User: The target is a four helix bundle protein from Flammeovirga: MEEVVETFWKNELKKDFPEHEKTLNHLFETLDHILDLARDYYLCKHQIRILERREKEELCNQYQETLDELHNELSYFIKKYSNQINYKSK
My starting antibody Fv is: VH: EVKLVESGGGLVQPGGSLRLSCATSGFTLEDNAMAWVRQPPGKALEWLAFIGSKNLLYTTDYSASVKGRFTISRDNSQSILYLQMNTLRAEDSATYYCARVVLRSYNLDYWGQGTLVTVSA VL: QVLMTQTPLSLPVSLGDQASISCRSSQSLVNALGINLLEWYLQKPGQSPKLLIYKASNRESGVPDRFSGSGSGTDFTLKISRVEAEDLGVYYCFQHHYLGGTFGGGTKLEIK

Computed backbone of the complex, before any changes:
């Protein structure tokens, strides 16, 4: 049950970072914090979709700001470790 | 009111060291990423160093021009950001600014007034 | 790695003129959410820089609506619809989408 849910969060995140799947797989194995960020990113996107369907524009905008921050936090780790993995594997 | 105040600048000889401080108020330092930026007299701004928020696990990054010589650090309990500058060179002469990084847009929304560092024999 | 090129380096204007400043990035600054992570700062003489525009086109609180940012990907423009004396100074574009943030070289807005 928990592994299935975590696999779902990981896969949803990879859709937004398709060129970084190798780096993400490495991060999921080595940095527990990345899984926490992936969960929060997915839940935030899910809540935005619900709020859009219910036409709650102001609250939806607040969740979008949170999503922007989570995306940038994930982007930071992906970019930082993508360079390290590429250099080391070569 | 967000406020950043740099201090610790001054005259130093080549090869010397200096530690800059940035006193912060009006926000929780540990929840925010921070940066140092410098500007040599009459020249463009140059980004130097970054320290991540708690959510970035306080990771640090440096420009190639200062990596290995400068160290960014923070004391969250005192709300102070630091820049330790070692092995100073004449080209390090500049006004040094601290700035707050807003991660949702990567903008530098608040800057201090700057502190002048002069490296001269 | 990311180069930020501003043009012109100096822009002499008369008060009331429209001013236009260009910034070009060597790499695309758009993220997967469709956001362009490009900012504009103004540094007035003797002052620290102040944020004008973030996400390429969003005005920071307190910035007059005569300032507008536009562009996407690699090419960005800052426009001032009617230059006032308080607008004089040096304008910088900045990216932090890639590690190791990069400022452009600056554009000095000055009176003819």
């Amino acid at each position: 049950m928990e592994e299935v849910v975590e696999t779902f969060w990981k896969n949803e995140l990879k859709k937004d970072f398709p060129e970084h799947e190798k780096t993400l797989n490495h991060l999921f194995e080595t940095l527990d914090h990345i899984l926490d960020l992936a969960r929060d990113y997915y839940l935030c996107k899910h809540q935005i979709r619900i709020l859009e369907r219910r036409e709650k524009e102001e609250l939806c905008n607040q969740y979008q700001e949170t999503l922007d921050e989570l995306h940038n936090e994930l982007s930071y780790f992906i970019k930082k470790y993508s360079n390290q993995i590429n250099y080391k594997s070569k | 009111e967000v406020k950043l105040v740099e201090s610790g600048g001054g005259l130093v000889q080549p090869g010397g060291s200096l530690r800059l401080s940035c006193a912060t108020s009006g926000f929780t330092l540990e929840d925010n990423a921070m940066a140092w930026v410098r500007q040599p007299p009459g020249k463009a701004l140059e980004w130097l160093a970054f320290i991540g928020s708690k959510n970035l696990l306080y990771t640090t990054d440096y420009s190639a021009s200062v990596k290995g010589r400068f160290t960014i650090s923070r004391d969250n309990s005192q709300s102070i950001l630091y820049l330790q500058m070692n092995t100073l060179r004449a080209e390090d002469s500049a006004t040094y600014y601290c700035a707050r990084v807003v991660l949702r847009s990567y903008n530098l929304d608040y800057w201090g007034q700057g502190t002048l560092v002069t490296v001269s024999a | 790695q990311v180069l930020m090129t501003q043009t012109p380096l100096s822009l002499p204007v008369s008060l009331g003129d429209q001013a236009s400043i260009s910034c070009r990035s060597s790499q695309s600054l758009v993220n997967a959410l469709g956001i362009n992570l490009l900012e504009w700062y103004l540094q007035k003489p003797g002052q620290s820089p102040k944020l004008l525009i973030y996400k390429a086109s969003n005005r920071e609180s307190g910035v007059p609506d005569r300032f507008s940012g536009s562009g996407s990907g690699t090419d960005f423009t800052l426009k001032i619809s009617r230059v006032e004396a308080e607008d004089l100074g040096v304008y910088y574009c900045f990216q932090h989408h890639y590690l190791g943030g990069t400022f452009g070289g600056g554009t000095k807005l000055e009176i003819k």
Where does it sit?

Model: Mainly along the target's helical stretch from Q64 to Y81, with acidic E65, D68 and E69 at one end, N72 in the middle, and Y76, F77, K79 and K80 beyond. Numbering is sequential along each chain. Every structure and binding outcome here is computed rather than measured.

User: Is the heavy-chain L57->Y / light-chain Y98->L mutant worse at binding than the start?

Model: Yes, it's predicted to be far worse. Heavy-chain L57 in CDR-H2 rests against target H33 and F77, while light-chain Y98 only grazes target K79. The mutant has no reliable placement, so neither replacement can be singled out.

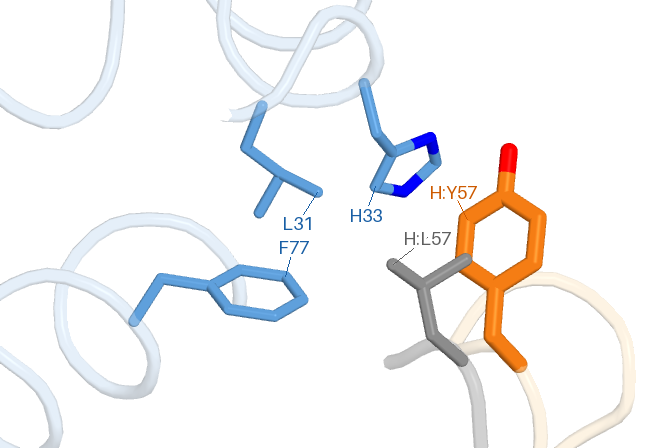
Heavy-chain L57->Y is overlaid on the earlier pose, with the old side chain gray, the new one orange, and target L31, H33 and F77 blue. These views use one predicted model apiece and draw its polar contacts as dashes; only those that persist from model to model count as bonds in the text.

User: Imagine only light-chain L99->M. How would affinity compare?

Model: Predicted affinity is far lower. This CDR-L3 leucine nestles against target Y76, K79 and K80, and with methionine the binding mode becomes uncertain. Both are hydrophobic, so leucine's branched shape may be what matters.

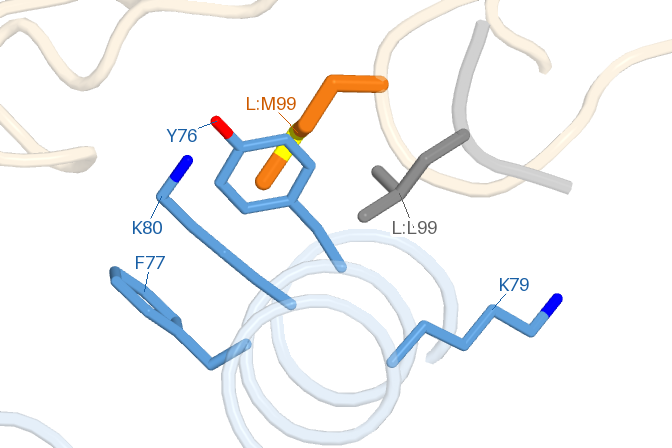
Light-chain L99->M is overlaid on the earlier pose beside target Y76, F77, K79 and K80.

User: So if I introduce heavy-chain F50->W / light-chain L99->Y, does binding go down?

Model: Yes, predicted binding drops sharply. Both original residues lie against target Y76. Larger rings might crowd it, but there is no dependable structure to confirm that.

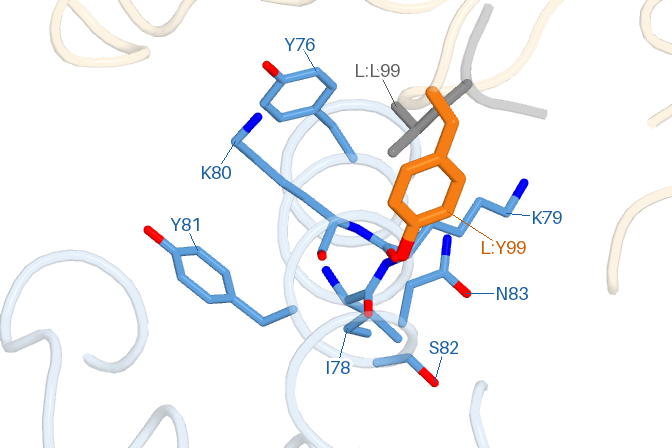
Light-chain L99->Y is overlaid on the earlier pose near target Y76, K79 and K80.

User: Is light-chain H97->R / Y98->P worse than the start?

Model: Yes, much worse in the prediction. Light-chain H97 hydrogen-bonds to target K79, which its neighbour brushes. The mutant cannot be placed with confidence. Arginine might repel that lysine, or proline might distort CDR-L3.

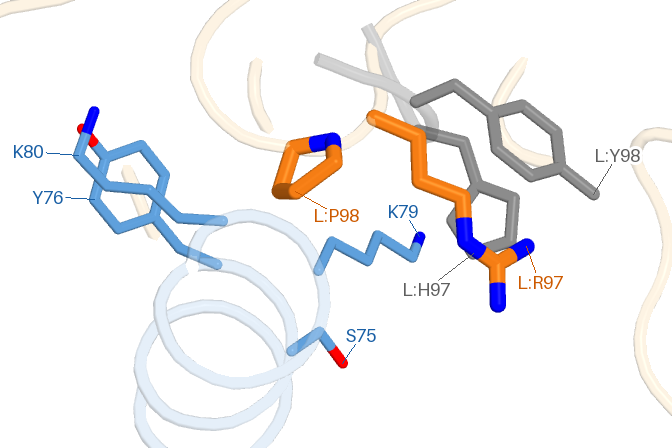
Light-chain H97->R / Y98->P is overlaid on the earlier pose by target S75, Y76, K79 and K80.

User: Picture light-chain I35->N / H97->F. How would affinity compare?

Model: Predicted affinity is higher, making this the best design so far. In CDR-L1, I35 hardly reaches target D68, whereas asparagine's amide hydrogen-bonds to it, and light-chain L33 gains contact there too. Light-chain F97 gives up histidine's hydrogen bonds and only skims target K79. A polar partner for the aspartate plausibly helps, though neither replacement is tested alone.

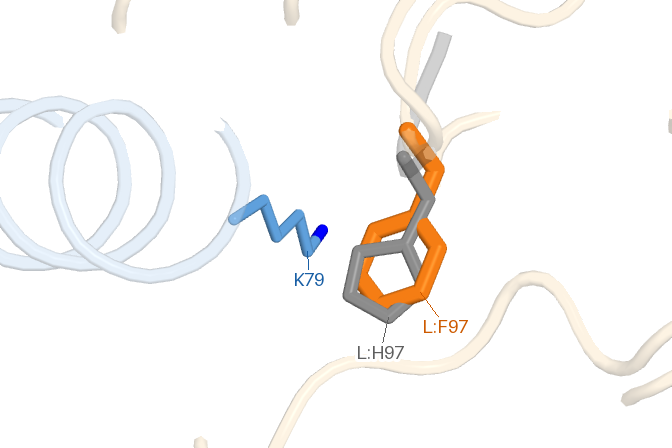
Light-chain H97->F is shown beside target K79.

User: If I add heavy-chain F50->S / R104->K to that, does binding go down?

Model: Yes, computed binding falls steeply. Heavy-chain F50 leans on target Y76, while R104 in CDR-H3 lies along target E65, D68 and E69 and makes a backbone hydrogen bond to N72. No trustworthy pose emerges. Lysine keeps the charge while serine removes a ring, so lost aromatic packing is one possible cause.

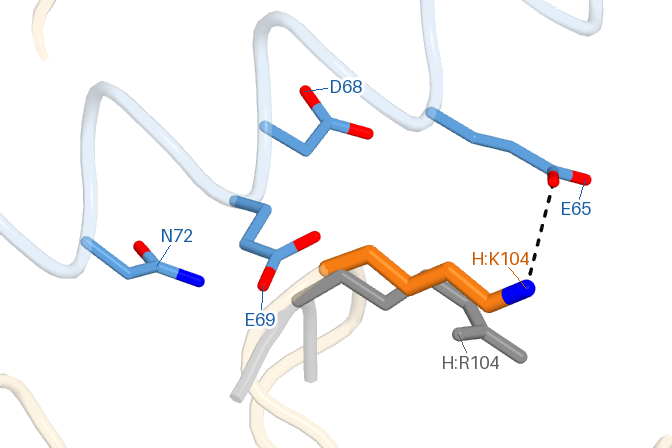
Heavy-chain R104->K is shown with target E65, D68, E69 and N72.

User: Is heavy-chain T59->E worse than the best design so far?

Model: No, it's predicted to be better, and it carries forward. This CDR-H2 threonine hydrogen-bonds to target Y76 and touches both Y76 and K80. Glutamate loses the hydrogen bond but stays against the tyrosine and forms a salt bridge with target K80. That charge pairing probably outweighs the loss.

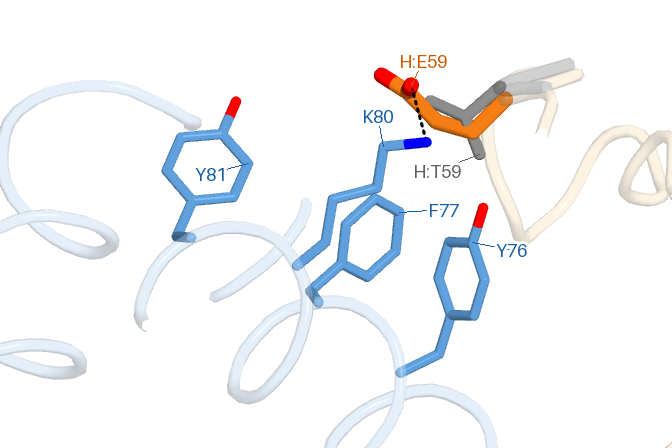
Heavy-chain T59->E appears among target Y76, F77, K80 and Y81.

User: Imagine that design with heavy-chain L57->N / light-chain L99->E. What happens to affinity?

Model: It's predicted to be lower. Heavy-chain L57 fits against target L31, H33 and F77, which asparagine scarcely reaches. Light-chain E99 keeps no stable contact where leucine meets target Y76, K79 and K80, and light-chain Y98 loses its packing against K79. Both sites seem to prefer nonpolar bulk, although their effects aren't separated.

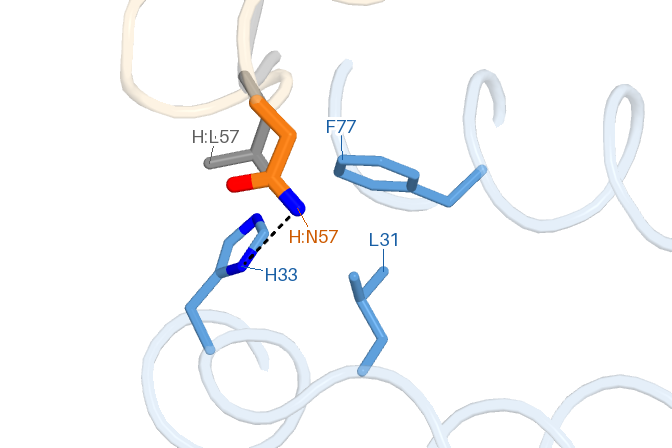
Heavy-chain L57->N is shown with target L31, H33 and F77.

User: So if I introduce heavy-chain F50->Y / light-chain L99->D, does binding go down?

Model: Yes, modelled binding drops a long way. Heavy-chain Y50 still meets target Y76, but light-chain D99 retains only a glancing contact with target K79. Packing also disappears between heavy-chain R104 and target D68, and between light-chain Y98 and target K79. Losing leucine is a plausible cause, since every replacement there accompanies a decline, but the added hydroxyl could contribute.

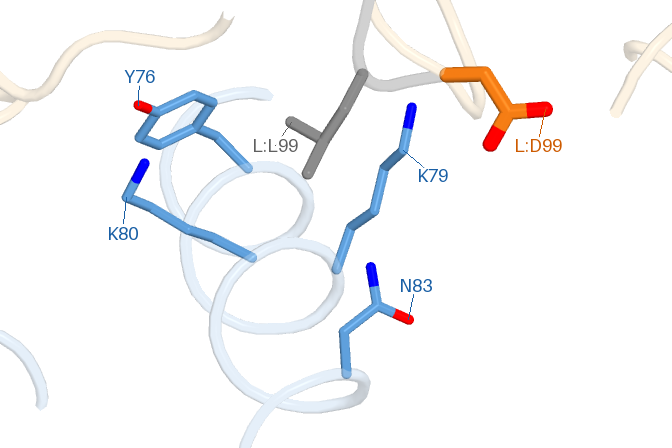
Light-chain L99->D appears beside target Y76, K79, K80 and N83.

User: Is heavy-chain N55->D / light-chain N35->R worse than the best design so far?

Model: Yes, it's predicted to bind worse. Heavy-chain N55 in CDR-H2 hydrogen-bonds to target E73. Aspartate keeps the backbone bond to target H33 but brings negative charge near E69 and E73. Light-chain R35 trades asparagine's hydrogen bond to target D68 for a salt bridge and adds a hydrogen bond to Q64. Those look favorable, so repulsion at the aspartate may outweigh them.

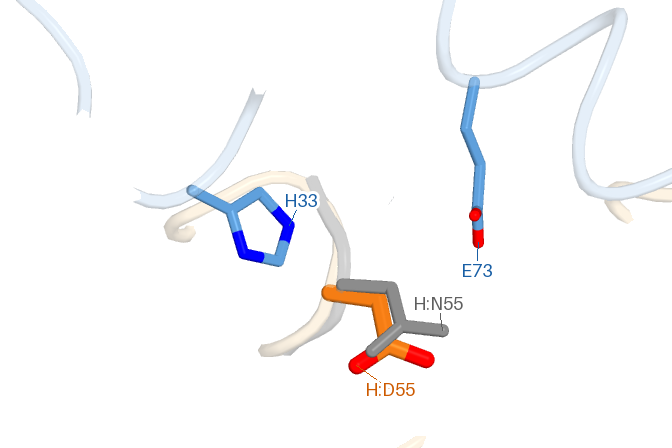
Heavy-chain N55->D is shown with target H33 and E73.

User: Suppose the only difference is heavy-chain L103->D. How would affinity compare?

Model: Expected affinity is far lower. This CDR-H3 leucine rests on target E69 and makes a backbone hydrogen bond to N72. Aspartate loses that bond and sets its carboxylate beside the glutamate's, while heavy-chain R104 loses packing with target D68. Repulsion probably unsettles the loop.

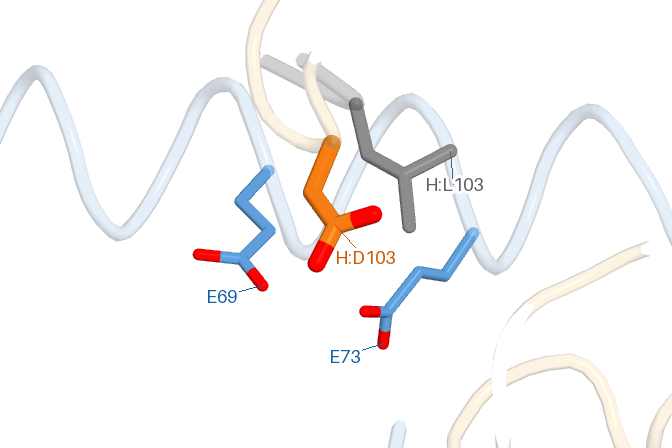
Heavy-chain L103->D appears near target E69 and E73.

User: If I introduce heavy-chain S105->I / Y106->W, does binding go down?

Model: Yes, it drops in the prediction. Heavy-chain position 105 only brushes target N72 either way. Heavy-chain Y106 hydrogen-bonds to that residue's backbone, whereas tryptophan lies against target N72 and Y76 without the bond. The larger ring may not repay that loss, though the isoleucine could also matter.

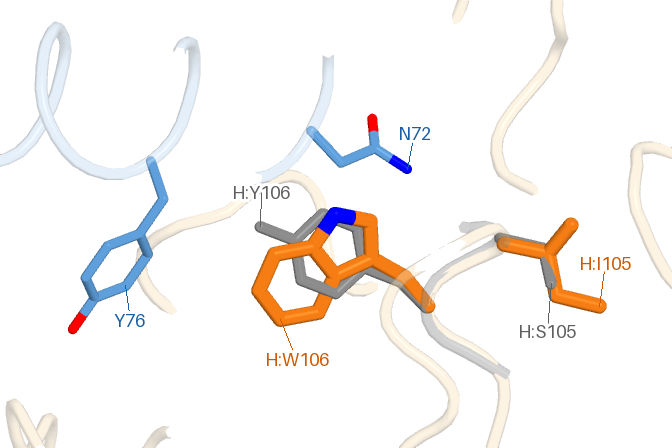
Heavy-chain S105->I / Y106->W is shown with target N72 and Y76.

User: Is heavy-chain L103->I / R104->S worse than the best design so far?

Model: No, predicted binding is better, and both replacements are kept. Isoleucine preserves leucine's contacts with target E69 and N72. Serine preserves arginine's contacts and adds a hydrogen bond to target E65. Light-chain K55 gains a salt bridge to that glutamate and heavy-chain E59 settles against target K80, though light-chain L33 loses its packing with target L67. The smaller serine may give the light-chain lysine access, but the gain belongs to the pair.

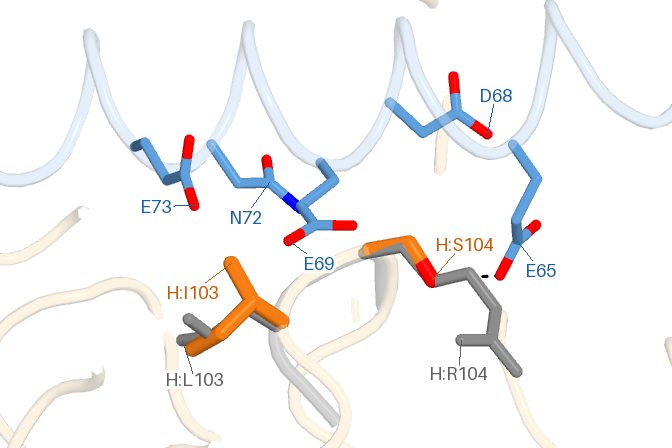
Heavy-chain L103->I / R104->S appears along target E65, D68, E69, N72 and E73.

User: Imagine adding just light-chain A32->G. How would affinity compare?

Model: Predicted affinity is roughly unchanged, so alanine stays. Either CDR-L1 residue only skims target H71. Elsewhere, contacts with target L67 and K79 appear, while some with N72, K80 and Y81 disappear, perhaps cancelling out.

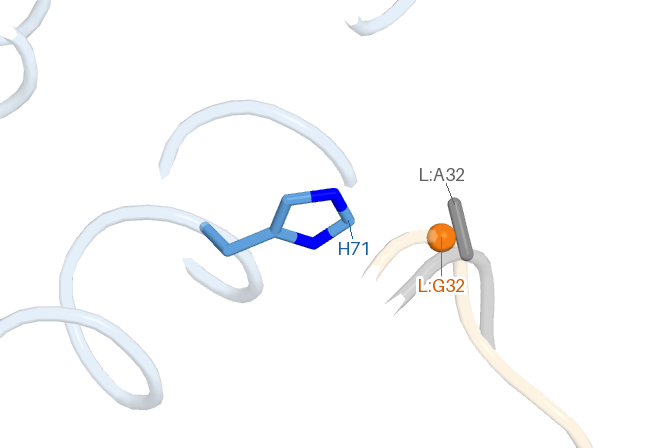
Light-chain A32->G is shown beside target H71.

User: And with heavy-chain S105->L / light-chain L33->Y, does binding go down?

Model: Yes, it's predicted to fall sharply. Heavy-chain position 105 still hardly meets target N72. Light-chain L33 lies against target D68 and H71, while tyrosine leaves D68 and hydrogen-bonds to Y41 and H71. Meanwhile, heavy-chain S104 loses its bond to target E65, and light-chain N31 loses its contacts with target H71 and N72. Added bulk at either position may displace these neighbours.

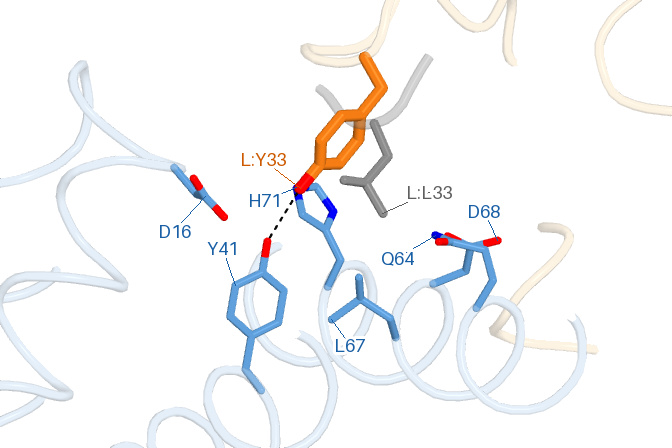
Light-chain L33->Y appears near target Y41, L67, D68 and H71.

User: Which design is best overall?

Model: The one with heavy-chain T59->E / L103->I / R104->S and light-chain I35->N / H97->F. It is predicted to bind far better than the start, with a confidently modelled interface.
Its sequence is: VH: EVKLVESGGGLVQPGGSLRLSCATSGFTLEDNAMAWVRQPPGKALEWLAFIGSKNLLYETDYSASVKGRFTISRDNSQSILYLQMNTLRAEDSATYYCARVVISSYNLDYWGQGTLVTVSA VL: QVLMTQTPLSLPVSLGDQASISCRSSQSLVNALGNNLLEWYLQKPGQSPKLLIYKASNRESGVPDRFSGSGSGTDFTLKISRVEAEDLGVYYCFQHFYLGGTFGGGTKLEIK

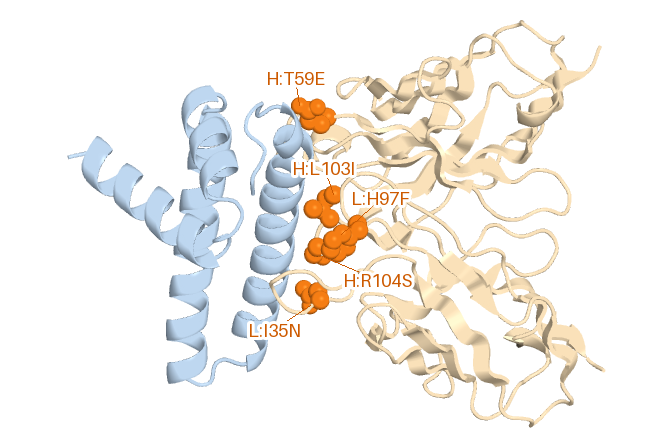
The whole final complex shows the target in pale blue and the binder in pale orange, with side chains that differ from the start as orange spheres.

User: What does this target want from a binder?

Model: Around target Y76 and F77, the predictions favor nonpolar packing from heavy-chain F50, L56 and L57 and light-chain L99, with aromatic light-chain F97 and Y98 against target K79. They favor acidic heavy-chain E59 and D61 as partners for target K80.

At the target's acidic end, they favor small hydrogen-bonding residues at heavy-chain 104 and light-chain 35, positive light-chain K55, and a branched hydrophobic residue at heavy-chain 103. Between the ends, target N72 takes backbone hydrogen bonds from CDR-H3 and further bonds from light-chain N31 and Y98.

They disfavor replacing light-chain L99, even with acids near the target's lysines, and putting negative charge beside target E69 and E73. Extra bulk at heavy-chain 105 and 106 or light-chain 33 also looks unfavorable, though that evidence comes only from paired replacements.